User: The target is a bacterial PadR N-terminal domain-containing transcription regulator: MKSITRQEEQILLAIHNLGDEAYLITVREKIKDFTGKYFSVGTIYAPLNRLDKLGYLETYYGDANAIRGGKAKKFYRITKQGYDALAEIKEQHDMMWQGLAIPKI

The starting design is a 92-residue minibinder: SALEEAKRILERLKAQGKLGIMEDYFRDAENPENKRRFTALAAENGYSDPDEFLVDLNVAAEAVDPKLAARRKRGAEEAAEGERRRERRRQQ

The predicted pose of the binder on its target:
């Protein structure tokens, strides 16, 4: 599996949480909801394109959300390989956090 | 269809010499002048949200204008490279 950035991980998680409503604008909004971070449209295209090239995303033109005018929208769906990548990251994260007691006063 | 409408708008902007307004906003949407100009252009074309307008135009460009699509891809790669360079500096 190719290494992905934290930004790319956040994008995959956003797409998962959006279901059939995941296109660039909704993905950006979901990431902002999760993290408070804002992306311009121009800056989020590169990580989306890379995740697609890695086979962690697939794209389709959406009748699935016709209320939003979905025929013009390029929707994203996370693939099995994308879920496998997330599972590996979560396993590594859980190992690194194991046993951490964050000090409190 | 929404895709066919976006294609017609893109062709009209190209004929009017206004693609530069779109390209400026794509490269730097935080620039207030770029944002103002493209927001006005979006409103003229029925979009209250300039980012929705830009996304629809990019889908249309992928369908009909490979030179414009290539410029967008290169711009996105440049933005990503800049972010990677900033990340490397933070780690040194």
């Amino acid at each position: 599996m190719k290494s992905i950035t934290r930004q790319e991980e956040q994008i995959l998680l956003a797409i998962h949480n959006l279901g059939d409503e995941a296109y660039l604008i909704t993905v950006r909004e979901k990431i902002k909801d999760f993290t408070g971070k804002y992306f311009s449209v121009g800056t989020i295209y590169a990580p989306l394109n890379r995740l697609d090239k890695l086979g962690y995303l697939e794209t389709y033109y959406g009748d699935a959300n016709a209320i939003r005018g979905g025929k013009a929208k390029k929707f994203y769906r996370i693939t099995k390989q994308g879920y496998d990548a997330l599972a590996e990251i979560k396993e590594q994260h859980d190992m690194m956090w194991q046993g951490l007691a964050i000090p409190k006063i | 269809s929404a895709l066919e409408e976006a294609k017609r708008i893109l062709e009209r902007l190209k004929a009017q010499g206004k693609l530069g307004i779109m390209e400026d906003y794509f490269r730097d949407a935080e620039n207030p002048e770029n944002k103002r100009r493209f927001t006005a252009l979006a409103a003229e074309n029925g979009y209250s949200d300039p980012d929705e307008f830009l996304v629809d135009l990019n889908v249309a460009a992928e369908a009909v204008d490979p030179k414009l699509a290539a410029r967008r891809k290169r711009g996105a790669e440049e933005a990503a490279e800049g972010e990677r360079r900033r990340e490397r500096r933070r780690q040194q």

How does it sit?

Advisor: All structures and outcomes here are computed, with no experiment behind them. The binder's fourth helix makes most of the contacts. Its D51 forms a salt bridge with target R28, E52 and D56 with target K73, and E62 with target K74. Binder L54 and V55 cover target V41, with V55 also reaching L24 and I25. Binder F26 and N58 meet target Y45.

User: In the first round, how would K35R fare against the starting design?

Advisor: Likely on par, so the start remains the current lead. Neither lysine nor arginine at this third-helix position keeps in touch with the target, and the charge is unchanged.

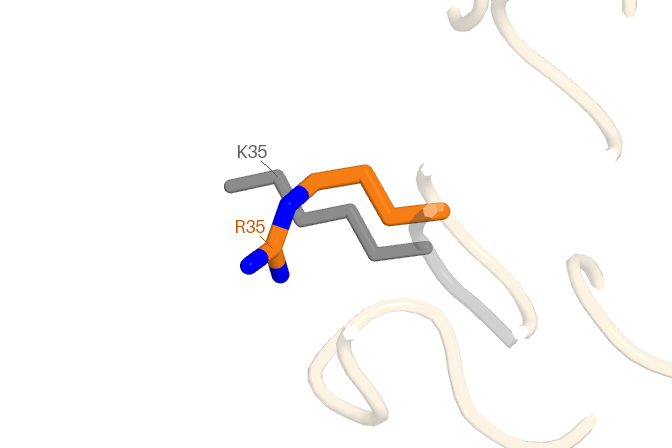
K35R, with no target residue near enough to draw; close-ups show old side chains in gray, new ones in orange and target residues in blue. In every panel, a dashed line is a polar contact in that particular model; the text counts only contacts that most of the models share.

User: Does A80I make a better binder?

Advisor: Yes, it is predicted to, and it becomes the current lead. In the fifth helix, alanine only grazes target A46, whereas isoleucine rests against target T43. The larger hydrophobic side chain probably bridges a gap.

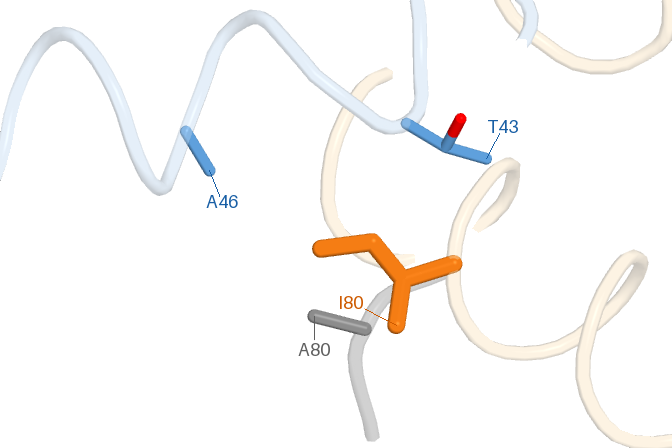
A80I with target T43 and A46, the old binder laid onto the new pose.

User: Would F26M hurt the binder's grip?

Advisor: Yes, predicted binding weakens sharply. In the current lead, this second-helix phenylalanine spans target V41, G42 and Y45, while methionine keeps only Y45. In this setting, the broad ring seems to offer support that a flexible chain cannot.

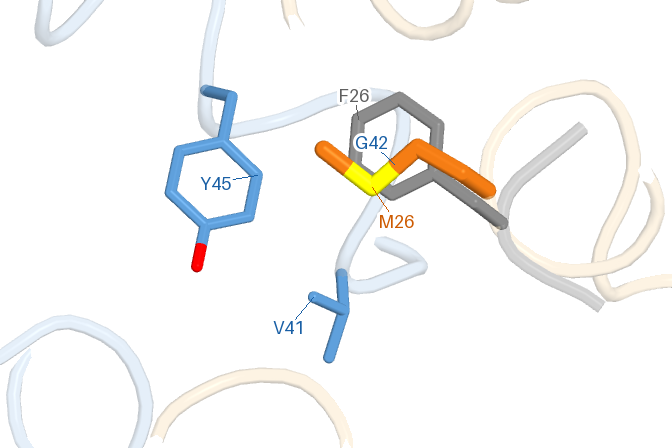
F26M with target V41, G42 and Y45.

User: Is F26M together with D56S and I80E predicted to be better?

Advisor: No, far worse, and the pose shifts. M26 again reaches only target Y45. S56 trades the salt bridge with target K73 for a hydrogen bond to the backbone of target A72, and E80 leaves target T43 without finding a stable partner. F26M alone is already costly, so the other edits are hard to judge.

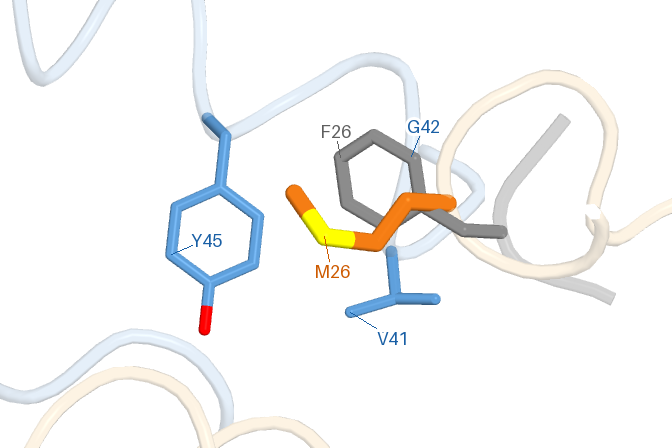
F26M with target V41, G42 and Y45.

User: If I skip L54V, do I miss a better binder?

Advisor: No, it is expected to bind about the same, and it is not kept. Valine, like leucine, lies against target V41 from the fourth helix, so a smaller hydrophobic group appears sufficient.

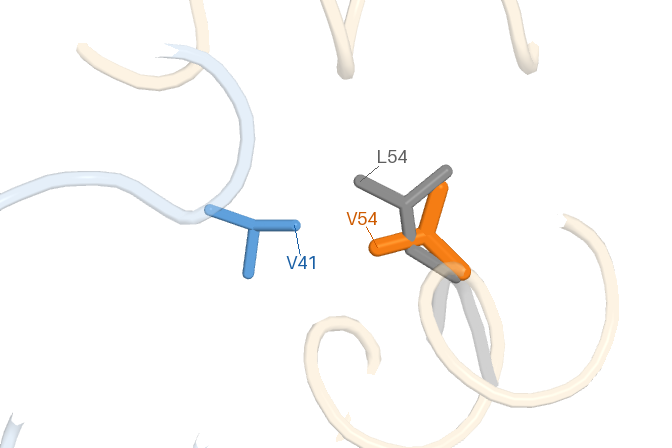
L54V with target V41.

User: Assume D56P is introduced. Is binding predicted to drop?

Advisor: Yes, steeply, and no reliable binding mode emerges. Proline cannot replace the aspartate's salt bridge with target K73. It also lacks a backbone NH, so it may distort the binder's main contact helix.

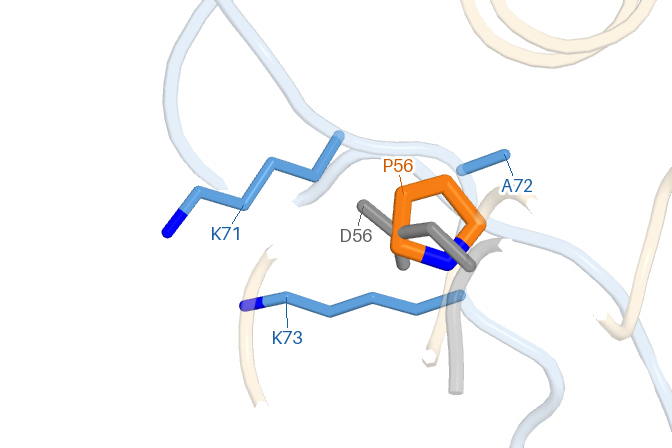
D56P with target K71, A72 and K73.

User: How would D56A fare against the current lead?

Advisor: Likely worse. Alanine suits a helix, but it gives up the salt bridge with target K73 and only brushes target A72. Binder E52 loses its pairing with that lysine too. A polar partner for this target loop seems useful.

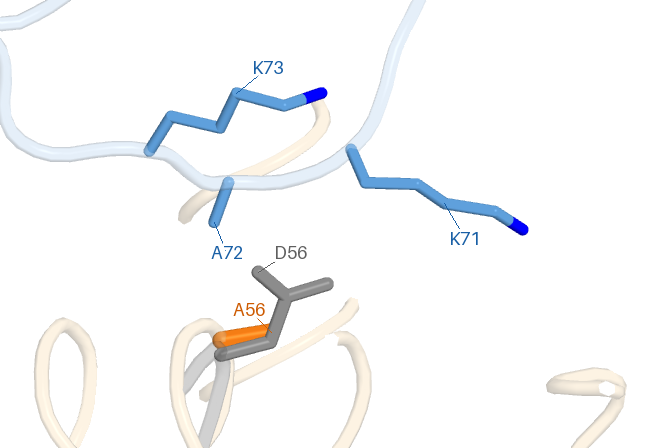
D56A with target K71, A72 and K73.

User: Is the R72F version a better binder?

Advisor: No, the predictions put them on par, so it is set aside. Binder R72, in the fifth helix, leans on target Y45, while phenylalanine makes no lasting contact. Binder A76 moves against Y45, which may compensate.

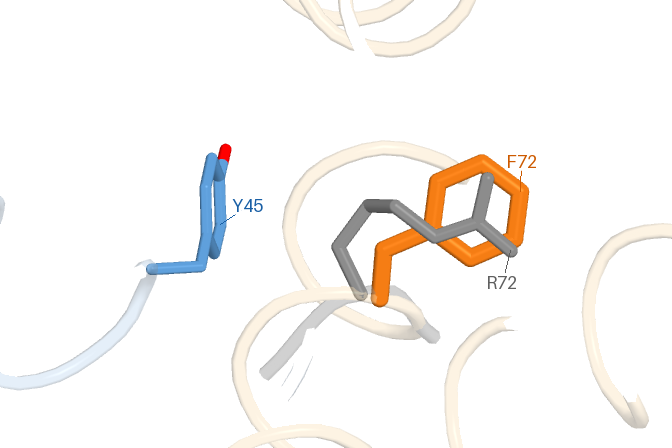
R72F with target Y45.

User: Would V55M weaken the grip?

Advisor: Yes, severely in the prediction, which finds no dependable pose. Valine nestles against target L24, I25 and V41. Methionine is also hydrophobic, but its longer, unbranched chain may not fit this patch.

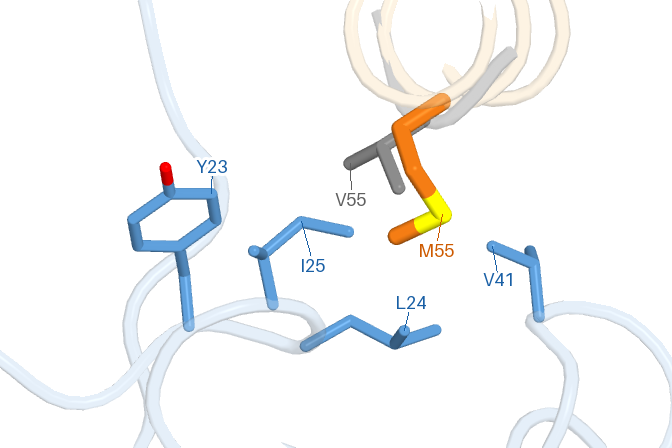
V55M with target Y23, L24, I25 and V41, the variant laid onto the earlier design's pose.

User: Is the combination of L3V, E30Y and E62R predicted to be better?

Advisor: No, much worse, with no convincing placement. In the current lead, binder L3 and E30 only skim target A72 and Y38 respectively, whereas E62 hydrogen-bonds to target Y45 and pairs with target K74. Putting a positive charge beside that lysine is a plausible cause, though no edit is isolated.

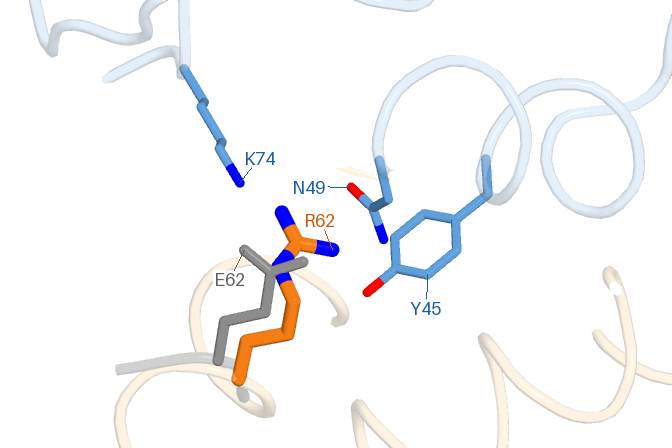
E62R with target Y45, N49 and K74, the variant laid onto the earlier design's pose.

User: Would leaving out A76Q mean missing a better binder?

Advisor: No, predicted binding declines. This fifth-helix alanine sits lightly over target G42, Y45 and A46. Glutamine presses against Y45, while binder F26 loses target V41. The extra bulk may keep the surfaces from settling together.

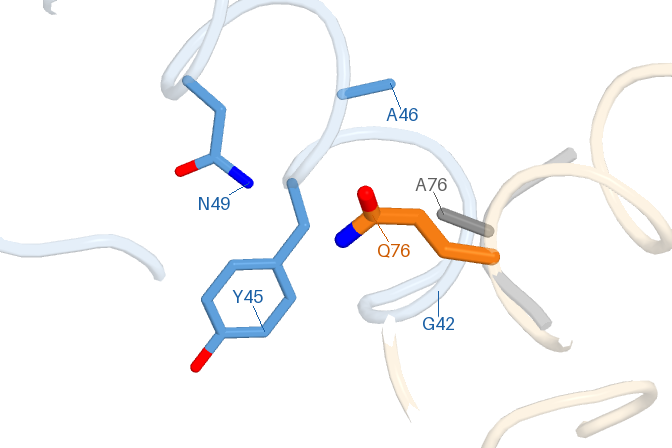
A76Q with target G42, Y45, A46 and N49.

User: With E52V, is binding predicted to drop?

Advisor: Yes, heavily, and the binder has no trustworthy pose. The glutamate lies against target Y23, hydrogen-bonds to it and pairs with target K73. Valine can supply neither the hydrogen bond nor the charge, which probably explains the loss.

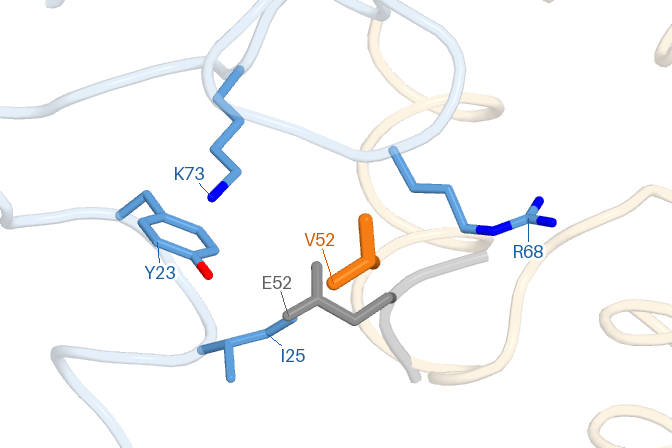
E52V with target Y23, I25, R68 and K73.

User: How would E62A, A79S and I80V fare together?

Advisor: Likely far worse than the current lead. A62 gives up target Y45 and K74, and S79 loses the alanine's contact with target G42 and T43. V80 also leaves T43, just grazing target A46 and P47. Each edit removes something, so none can take the blame alone.

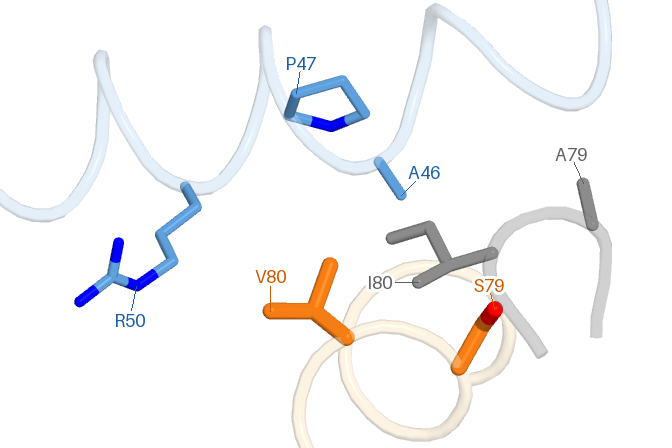
I80V and A79S with target A46, P47 and R50, the old binder laid onto the new pose.

User: Do D56S, R72L and I80E together make a better binder?

Advisor: Yes, by prediction, and this becomes the current lead. S56 exchanges the salt bridge with target K73 for a hydrogen bond to target A72's backbone, and L72 lets go of target Y45. E80 moves from target T43 to A46 and forms a salt bridge with target R50. The new polar contacts may outweigh those lost, but the credit belongs to the set.

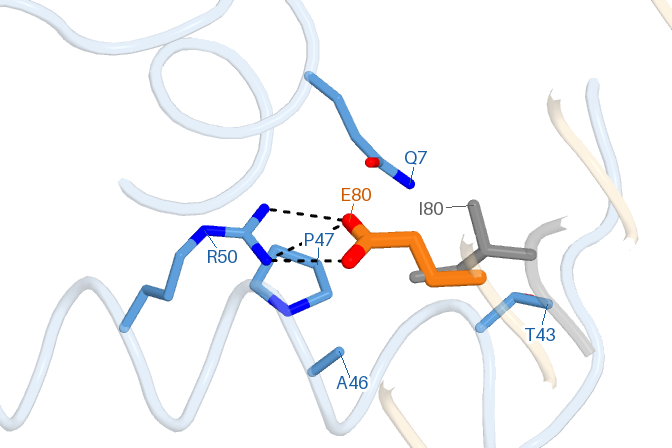
I80E with target Q7, T43, A46, P47 and R50.

User: Would F26M hurt the grip of this lead?

Advisor: No, predicted binding improves, making this the current lead. Methionine keeps target Y45 and gives up the phenylalanine's contact with target G42, while binder L54 now reaches Y45 too.

This design differs from the poorly rated F26M, D56S and I80E variant only by R72L, so leucine there matters in this setting. Perhaps removing the arginine lets M26 and L54 settle around Y45, though the contacts do not establish that.

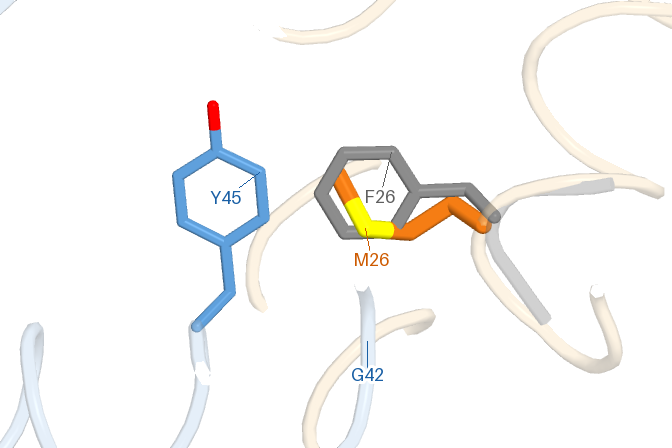
F26M with target G42 and Y45.

User: Is V55I predicted to be better?

Advisor: No, comparable, so it is not adopted. Isoleucine retains the valine's contacts with target L24 and I25 and adds Y23. It branches near the backbone like valine, which may be why it is tolerated where methionine is not.

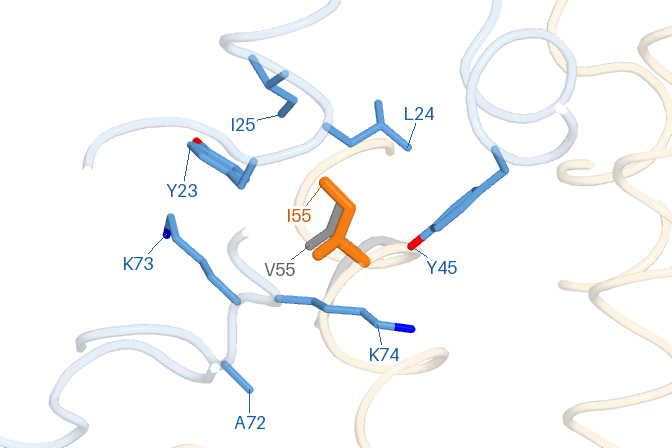
V55I with target Y23, L24, I25, Y45, A72, K73 and K74.

User: If I pass over N58L, am I missing an improvement?

Advisor: No, modelled binding is about the same, and the current lead stands. Leucine lies against target Y45 as the asparagine does. Binder E62 gains a hydrogen bond to that tyrosine while binder L54 loses touch with it, so the changes may cancel.

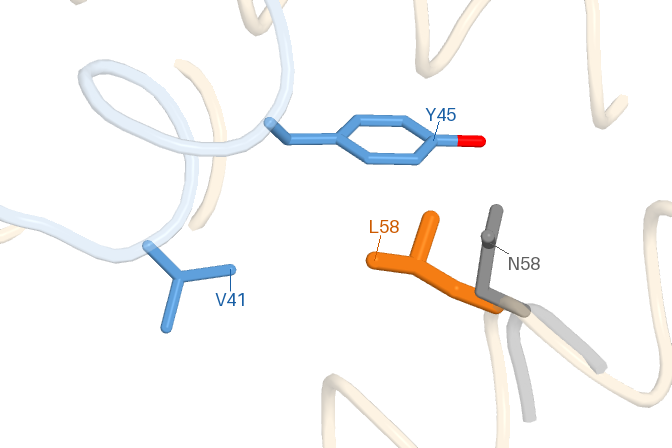
N58L with target V41 and Y45.

User: Assume G46E, Y47Q and E62R go in. Is binding predicted to drop?

Advisor: Yes, drastically, leaving no credible pose. In the current lead's loop, G46 skims target K71 and Y47 rests against it, while binder E62 pairs with target K74. Charge reversal at 62 is again a suspect, but losing the loop's flexible glycine or its aromatic ring could also contribute.

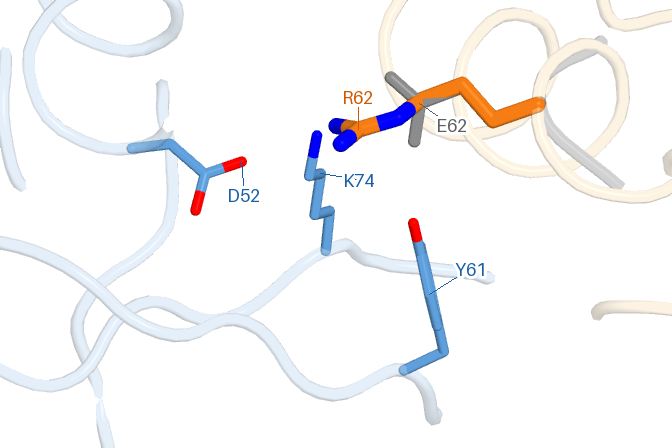
E62R with target D52, Y61 and K74, the variant laid onto the earlier design's pose.

User: Which design comes out best overall?

Advisor: The one carrying F26M, D56S, R72L and A80E relative to the start. It is predicted to bind far better, with a confidently modelled interface: SALEEAKRILERLKAQGKLGIMEDYMRDAENPENKRRFTALAAENGYSDPDEFLVSLNVAAEAVDPKLAARLKRGAEEAEEGERRRERRRQQ

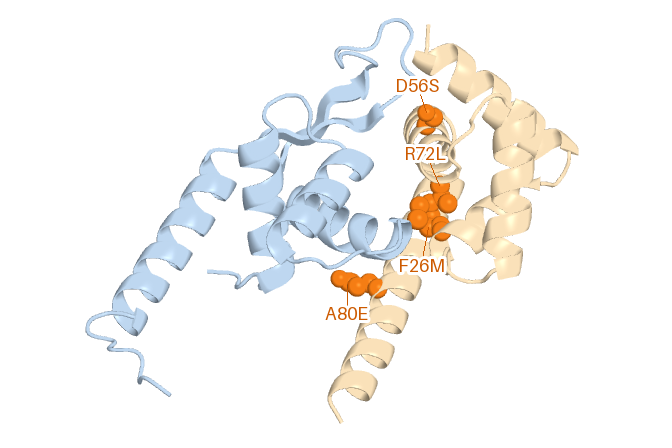
The whole final complex, with the target in pale blue, the binder in pale orange and side chains that differ from the start as orange spheres.

User: What does this target want from a binder?

Advisor: The predictions favor a hydrophobic center with acidic residues around it. On the fourth helix, binder position 55 suits valine or isoleucine against target L24 and I25, and 54 takes leucine or valine against target V41. Target Y45 accepts asparagine or leucine at 58. At 26, methionine is favored alongside S56, L72 and E80, but phenylalanine does better in the earlier setting with R72.

Around that center, the best model has binder E52 hydrogen-bonding to target Y23, and D51, E62, E80 and E87 pairing with target R28, K74, R50 and K37 respectively. Position 56 seems to need a polar group for the target's A72 and K73 loop, and 76 does better with alanine than glutamine.

The predictions disfavor valine at 52, methionine at 55, and proline or alanine at 56. Replacing E62 also looks risky, although it is only ever changed along with other residues.